# Reshaping a nanobody against a bacterial transcriptional regulator

The target, a transcriptional regulator from Gammaproteobacteria: MSLPPLYALRAFEVAARVNSFSKAAEVLNITPGAVSRHVRTLEMWFDCELFKRQGPRVEISEAGRVLAGQLHEGFRSIEWACRAFRSEKPPVAAEGTQYAHHEMVA

The starting nanobody: QVQLQESGGGLVQAGGSLRLSCAVSGIDFSIYDIYWYRQAPGKQRELVAIITDTGKTKYADSAKGRFTISRDNTKNTVYLQMDNLKPEDTAVYYCNASLSFVEYWGQGTQVTVSS

Co-folded model of the target and the binder:
């Protein structure tokens, strides 16, 4: 059993949340073309349309809406687990401990 | 540029109340989850409360029953109502906005509860 690329799932989930490839690209600090390719990768992997391209606009499909809702909860669970784990560990003794002021993922 | 600005902190006597605000600009506030953290002197930063983009809330055990998180998407602002304050609530309170592992922090606001 395999998973589709996690980067593609995350990019799709963000694009679904903001309903725009260009806005998702801003959030993720990548290009709109890269967002589009991630979504296409998933559509090929699932063999179904996740976004409808109608002229200059994109619109999420019903299958895309269902998948995005489940991914939203899944990625939130991962984020909460990571945050809880960080809170339970003592700080690193060295003064080099940093928390992100900007995005560190991608 | 993204900016989170906490306000409403100050000095209050034990048993009193404070309402913290976190005003957010530079992002589409309505789709972000918002967290309140606090850090007391000599202690680790700890989670206090969460409000999701859909309005679901979670609280640390130390905050349950006394603190209430809420959001107003028309004002791009999250609130933390803190009632029945205790000296152990003394800390710098920080807001944090997150969307799919992209996060932004505020500068913090000092809350001091005297006995």
């Amino acid at each position: 059993m395999s998973l589709p690329p996690l980067y593609a799932l995350r990019a799709f989930e963000v694009a679904a949340r903001v309903n725009s490839f260009s806005k998702a690209a801003e959030v993720l600090n990548i290009t709109p073309g890269a967002v589009s390719r991630h979504v296409r990768t998933l559509e090929m992997w699932f063999d179904c349309e996740l976004f409808k391209r109608q002229g200059p606009r994109v619109e999420i499909s019903e299958a895309g809406r269902v998948l995005a809702g489940q991914l939203h909860e899944g990625f939130r669970s991962i984020e909460w687990a990571c945050r809880a784990f960080r809170s339970e560990k003592p700080p690193v003794a060295a003064e080099g401990t940093q928390y992100a002021h900007h995005e560190m993922v991608a | 540029q993204v900016q989170l600005q906490e306000s409403g902190g100050g000095l209050v006597q034990a048993g009193g109340s404070l309402r913290l605000s976190c005003a957010v600009s530079g992002i589409d506030f309505s789709i972000y989850d918002i967290y309140w953290y606090r850090q007391a002197p000599g202690k680790q930063r700890e989670l206090v409360a969460i409000i999701t983009d859909t309005g679901k809330t979670k609280y640390a055990d130390s905050a349950k029953g006394r603190f209430t998180i809420s959001r107003d998407n028309t004002k791009n602002t999250v609130y933390l109502q803190m009632d029945n304050l205790k000296p152990e609530d003394t800390a710098v309170y920080y807001c944090n906005a997150s969307l799919s592992f992209v996060e932004y922090w505020g500068q913090g606001t000092q809350v001091t509860v005297s006995s």

The site is mostly helical. One patch of the target holds Arg10, Val14, Arg17, Val18, Val27 and Leu28, and another runs from His72 past Arg76, Glu79 and Trp80 to Arg83. At the start, the nanobody's CDR1 and CDR3 loops reach both patches, while CDR2 lies mainly along the second. Numbering is sequential along each chain and follows no antibody scheme. All structures and binding effects here are computed, and none is measured.

1. What does I50M/D53Y do in CDR2? The design ranks better, and both swaps carry forward. Met50 keeps isoleucine's contact with the target's Trp80 and also reaches Arg76. Tyr53 gives up aspartate's salt bridges to the target's Arg17 and Arg76, resting against Arg17 and His72 instead. As the pose shifts, the binder's Asp33 picks up Arg17, which may compensate. Neither swap can take the credit alone.

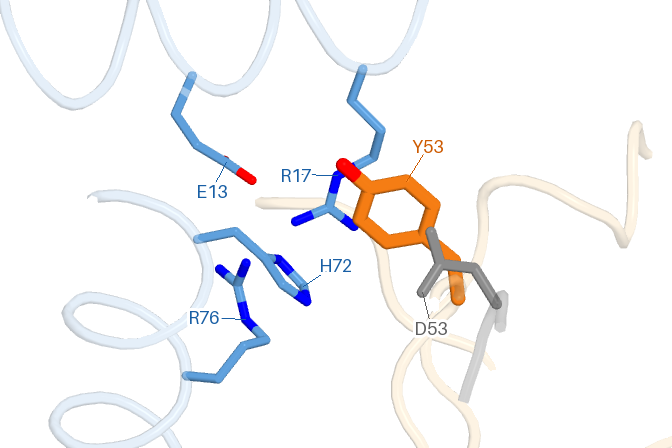
D53Y beside the target's Arg17, His72 and Arg76, with the old side chain in gray, the new one in orange and target residues in blue. These views use one predicted model apiece and draw its polar contacts as dashes; the discussion ignores those that don't recur across predictions.

2. How does Y53W/K58Y/S98D fare? It ranks worse than the best design so far. Trp53 touches the same residues as tyrosine, and Tyr58 adds the target's Ser77 to its Trp80 contact. In CDR3, Asp98 forms a salt bridge with the target's Arg83, but it puts a negative charge beside Glu79, where serine made a hydrogen bond. That repulsion may contribute.

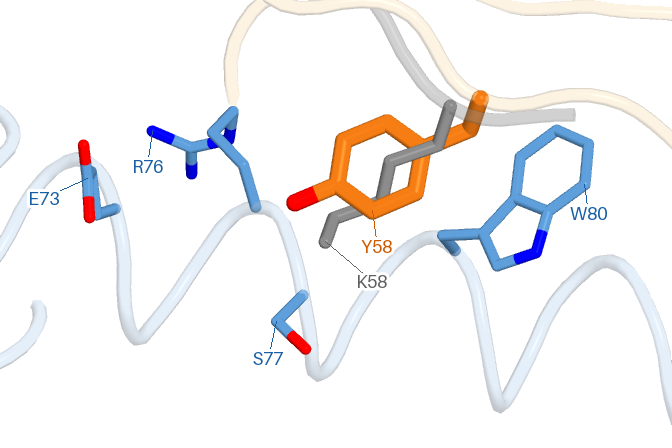
K58Y with the target's Ser77 and Trp80.

3. What comes of K56R/L99E/F101K? Computed binding goes down sharply. Arg56 preserves the salt bridge to the target's Glu73, and Glu99 makes one with Arg17. Lys101, however, finds no steady partner, whereas phenylalanine lay against the target's Arg10 and Leu28. The pose moves, and trading two hydrophobic CDR3 side chains for charges plausibly costs more than the new bridge returns.

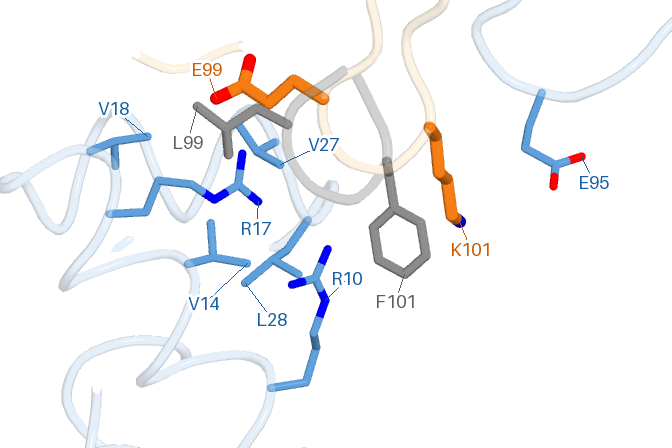
F101K and L99E near the target's Arg10, Arg17, Val27 and Leu28.

4. Where does Y53D/S100L/V102I/E103D land? It ranks worse. Asp53 recovers its original salt bridges, and Asp103 holds the target's Arg83 as glutamate did. Leu100 spreads over the target's Arg10, Val27 and Leu28, but cannot make serine's side-chain hydrogen bond to Arg10. Ile102 loses touch with the target's Val27 in a shifted pose. The losses in CDR3 may outweigh the restored bridges.

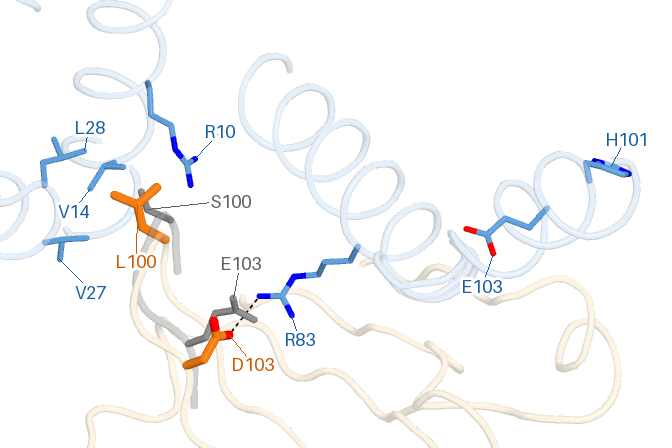
S100L and E103D with the target's Arg10, Val27, Leu28 and Arg83.

5. And Y53P/V102S/E103D? Computed binding goes up, making this the best design so far. The swapped residues explain little: Pro53 only grazes the target's Arg17, Ser102 only brushes Val27, and Asp103 keeps the bridge to Arg83. The gains appear elsewhere. The binder's Tyr35 now meets the target's Trp80 and hydrogen-bonds to Arg83, while Leu99 reaches Val14. Perhaps the smaller side chains let their neighbors settle.

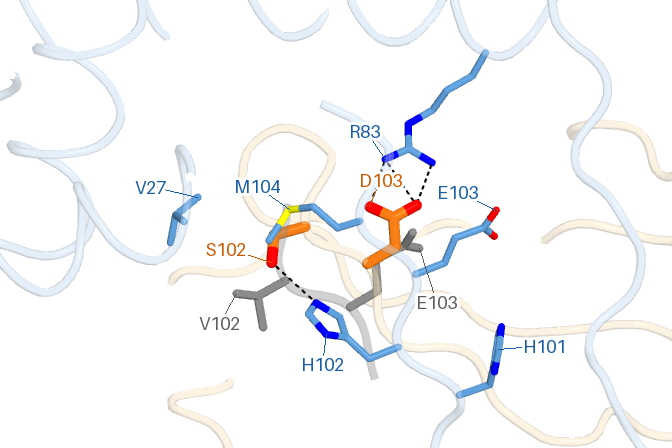
E103D and V102S with the target's Val27, Arg83 and Met104.

6. What happens with P53H/K58W/L99I/F101K? The design ranks far worse. His53 and Trp58 both widen their contact with the target, but Ile99 lets go of its Val14 and Val18. Lys101 abandons phenylalanine's latest resting place, against the target's Glu79 and Arg83, and the pose shifts. As in step 3, lysine makes little contact here, so it is a reasonable suspect.

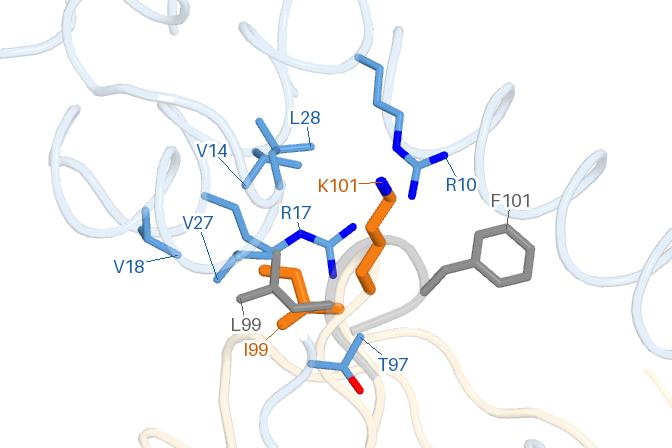
L99I and F101K near the target's Arg10, Val14, Val18 and Val27.

7. How does CDR2 respond to P53E/K58A? Computed binding drops steeply. Glu53 gains a salt bridge to the target's Arg76. Ala58 still touches the target's Trp80, but loses lysine's hydrogen bond to Ser77 and has much less surface to offer an aromatic ring. The contacts that the binder's Tyr35 and Leu99 gained in step 5 also vanish, which may be the larger cost.

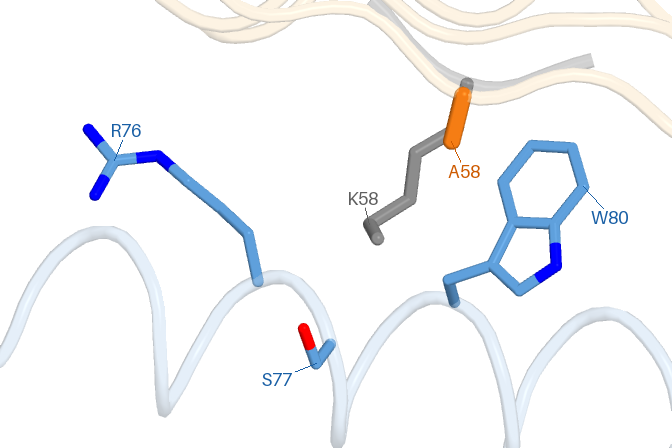
K58A beside the target's Arg76, Ser77 and Trp80.

8. What about M50I/S100L/S102V/D103E, which restores three starting residues? It ranks far worse. Ile50 and Glu103 keep the same partners, and Val102 hardly meets the target. Leu100 exchanges the hydrogen bonds to the target's Arg10 for nonpolar contact. In the altered pose, the binder's Tyr35, Leu99 and Phe101 each lose a partner, suggesting that the damage spreads beyond the swaps.

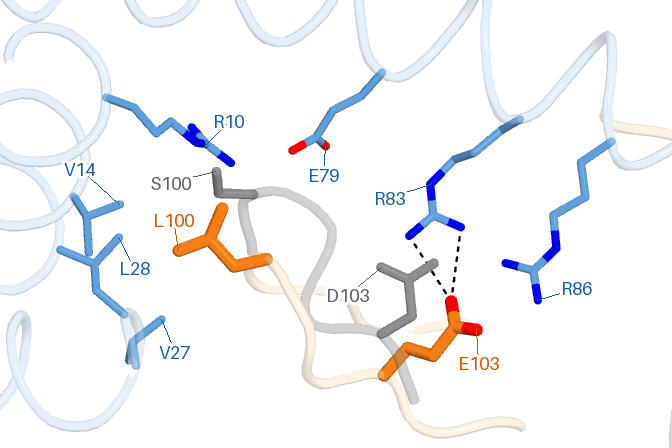
S100L and D103E with the target's Arg10, Val27, Leu28 and Arg83.

9. What is the effect of D33Y/K58R/S100L/F101L? The ranking is far worse, and no reliable pose emerges, so only the old contacts can guide us. In CDR1, Asp33 bridged the target's Arg17 and Arg76, which uncharged tyrosine cannot do. The side-chain hydroxyl that bonded to the target's Arg10 from position 100 goes too. Either loss could matter, as could the other swaps.

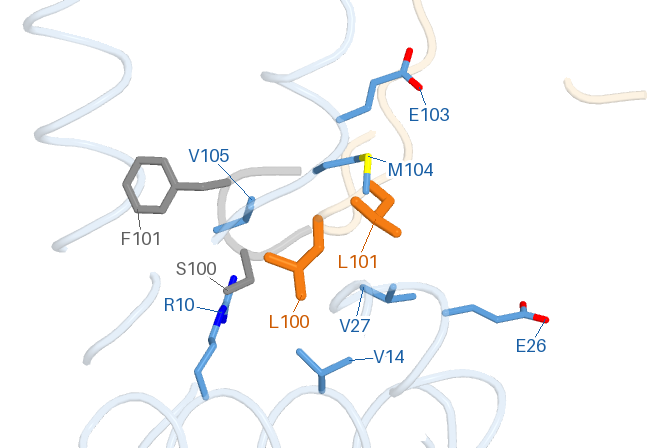
S100L and F101L near the target's Arg10, Val14 and Val27.

10. How does M50I/L99Y/S102I/D103Y turn out? It ranks far worse, with the nanobody's placement too uncertain to read. Leu99 had nestled among the target's Val14, Arg17, Val18 and Val27, where tyrosine may fit awkwardly. Tyr103 removes the charge that paired with the target's Arg83. Both explanations are guesses from the earlier structure.

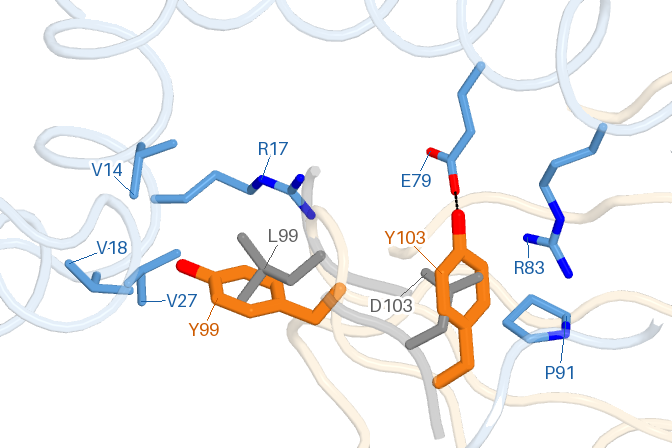
L99Y and D103Y with the target's Val14, Val18, Val27 and Arg83.

11. What follows from M50I/P53D/L99Y/S100L? Computed binding falls a long way. Asp53 bridges the target's Arg17 and Arg76, and Tyr99 hydrogen-bonds to Glu13. But Ile50 loses the target's Arg76, and Leu100 merely leans on Arg10. As the pose shifts, the framework's Leu47 leaves the target's Trp80 and Arg83. Attractive new polar contacts apparently do not make up for the lost ones.

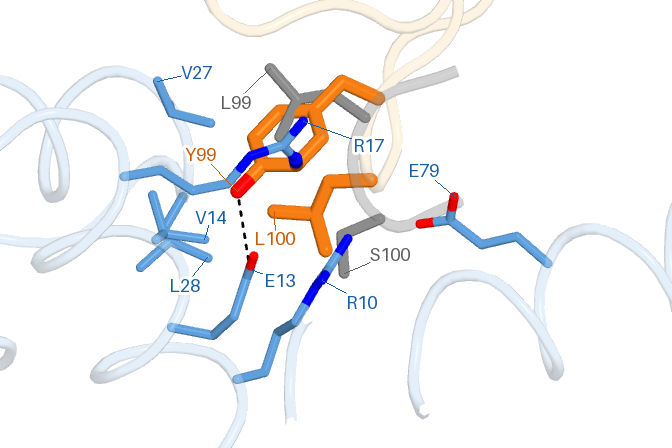
L99Y and S100L with the target's Arg10, Glu13, Val14 and Arg17.

12. What does Y35L/F101W bring? The design ranks worse. Trp101 keeps phenylalanine's contacts with the target's Glu79 and Arg83 and adds Cys82. In CDR1, Leu35 still touches the target's Arg83, but lacks the hydroxyl to bond with it and no longer reaches Trp80. The lost tyrosine looks the likelier cause, though neither swap is tested alone.

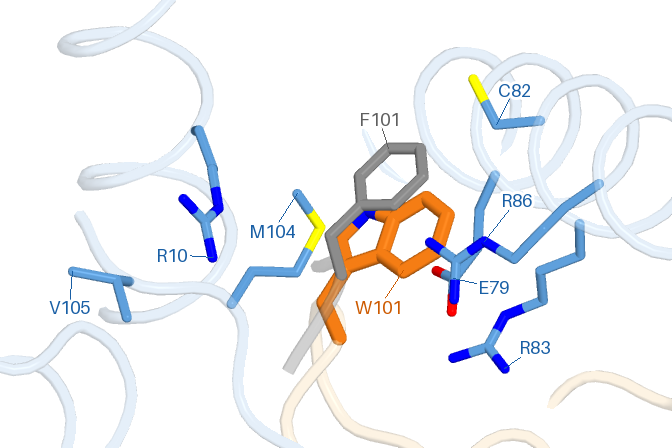
F101W beside the target's Glu79, Cys82 and Arg83.

13. Where does Y32K/Y35F/M50V leave the design? It ranks far worse. Lys32 makes no lasting contact, though tyrosine only skimmed the target's Arg17. Phe35 keeps the ring yet loses both the hydrogen bond to the target's Arg83 and the contact with Trp80. The shorter Val50 no longer reaches the target's Arg76. The pose moves, and the result hints that a ring alone is insufficient at position 35.

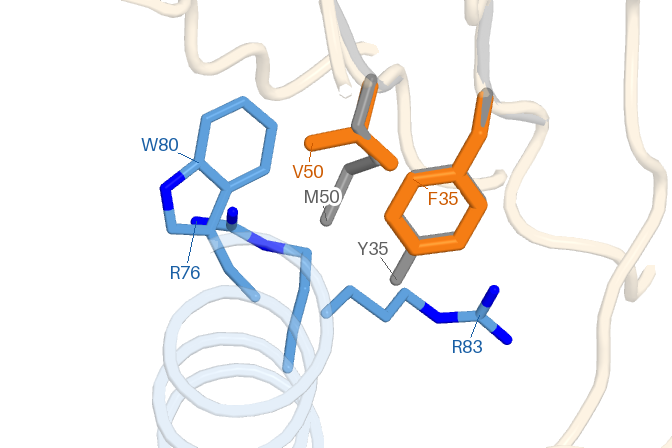
Y35F and M50V near the target's Arg76, Trp80 and Arg83, with the old binder laid onto the new pose.

14. How about Y35N/T52V/S100V/D103N? Computed binding goes down heavily. Val52 touches the target's Arg76 just as threonine did, but Asn35 has no stable partner. Val100 leaves the target's Arg10 for Val27, and Asn103 reduces the salt bridge with Arg83 to a hydrogen bond. The framework's Tyr37 also releases that arginine as the pose shifts, so a weakened hold on it probably contributes.

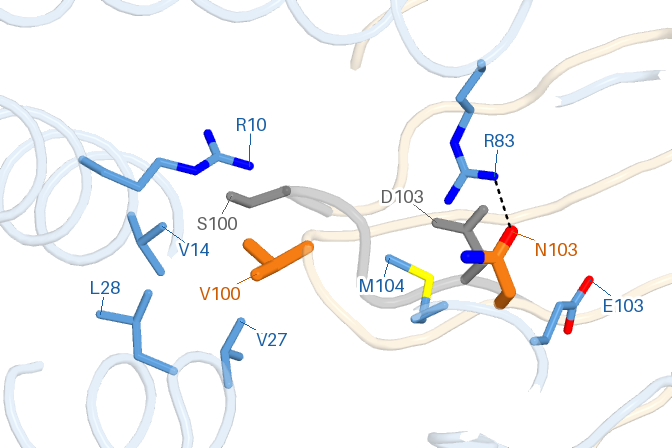
S100V and D103N with the target's Arg10, Val27 and Arg83.

15. What does I31L/Y35S/D103L yield? It ranks far worse and gives no trustworthy pose. Ile31 had touched the target's Val18 and bonded to Arg17 through its backbone, which leucine could in principle also do. Serine is much shorter than the binder's Tyr35, and leucine lacks Asp103's charge. Both former residues held the target's Arg83, again pointing to that region.

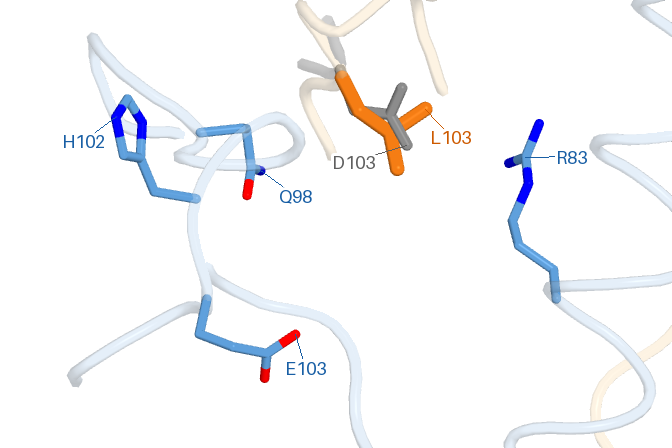
D103L near the target's Arg83.

16. What changes with D33E/S102I? Computed binding goes down by a wide margin. Glu33 retains the bridges to the target's Arg17 and Arg76 and, like aspartate, sits close to the negative Glu79. Ile102 remains at the fringe, and the binder's Leu99 slips off the target's Val14. These modest differences do not explain so large a drop.

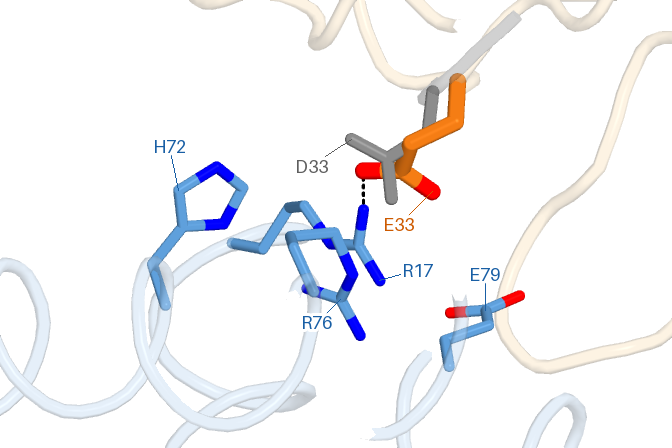
D33E among the target's Arg17, Arg76 and Glu79.

17. What results from I31N/P53D/T54Y/L99I? The design ranks better, and all four swaps are kept. Tyr54 makes contact where threonine had no steady partner, lying against the target's His72 and hydrogen-bonding to the backbone of Glu73. Asp53 bridges the target's Arg17, Asn31 preserves isoleucine's contacts, and Ile99 holds Val14, Arg17 and Val27 while giving up Val18. The new tyrosine is an appealing explanation, but its effect is not isolated.

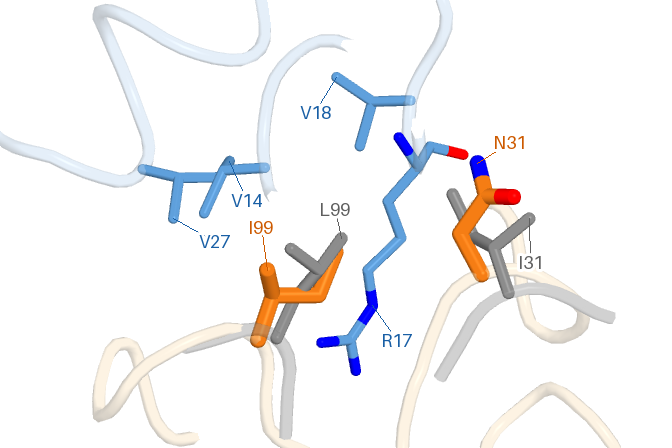
L99I and I31N with the target's Val14, Arg17, Val18 and Val27.

The best design overall comes from step 17 and builds on steps 1 and 5. It carries I31N/I50M/T54Y/L99I/V102S/E103D, with position 53 back at its original aspartate. It ranks far better than the start, and its interface is predicted with confidence.

Its sequence: QVQLQESGGGLVQAGGSLRLSCAVSGIDFSNYDIYWYRQAPGKQRELVAMITDYGKTKYADSAKGRFTISRDNTKNTVYLQMDNLKPEDTAVYYCNASISFSDYWGQGTQVTVSS

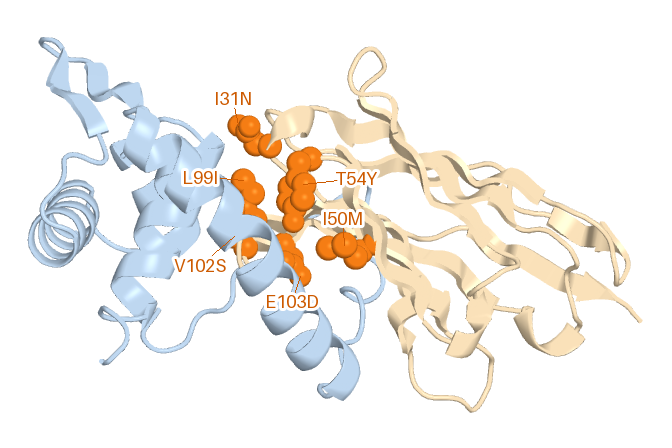
The final complex, with the target in pale blue, the binder in pale orange and side chains that differ from the start as orange spheres.

So what does this target want from a binder? The predictions favor acids and hydrogen-bonding groups placed against its arginines. The binder's Asp33 bridges the target's Arg17 and Arg76, and its Ser100 bonds to Arg10. The binder's Tyr35, Tyr37, Ser98 and Asp103 converge on the target's Arg83.

Around these, the predictions favor nonpolar cover. That means leucine or isoleucine at binder position 99 for the target's valine patch, phenylalanine at 101, and Met50, Lys58 and the framework's Leu47 against the target's Trp80. Tyrosine at binder position 54 extends the interface to the target's His72, and a small serine suits 102. Position 53 is more permissive, with tyrosine, proline and aspartate each appearing in an improved design.

The predictions disfavor replacing the binder's Asp33, Tyr35 or Lys58, shortening Met50, putting a hydrophobic residue at 100 or lysine at 101, and removing the charge at 103. Every design that does so ranks worse, even when it gains a salt bridge elsewhere. Since the swaps always come in groups, these are patterns across designs, and no single swap's effect is established.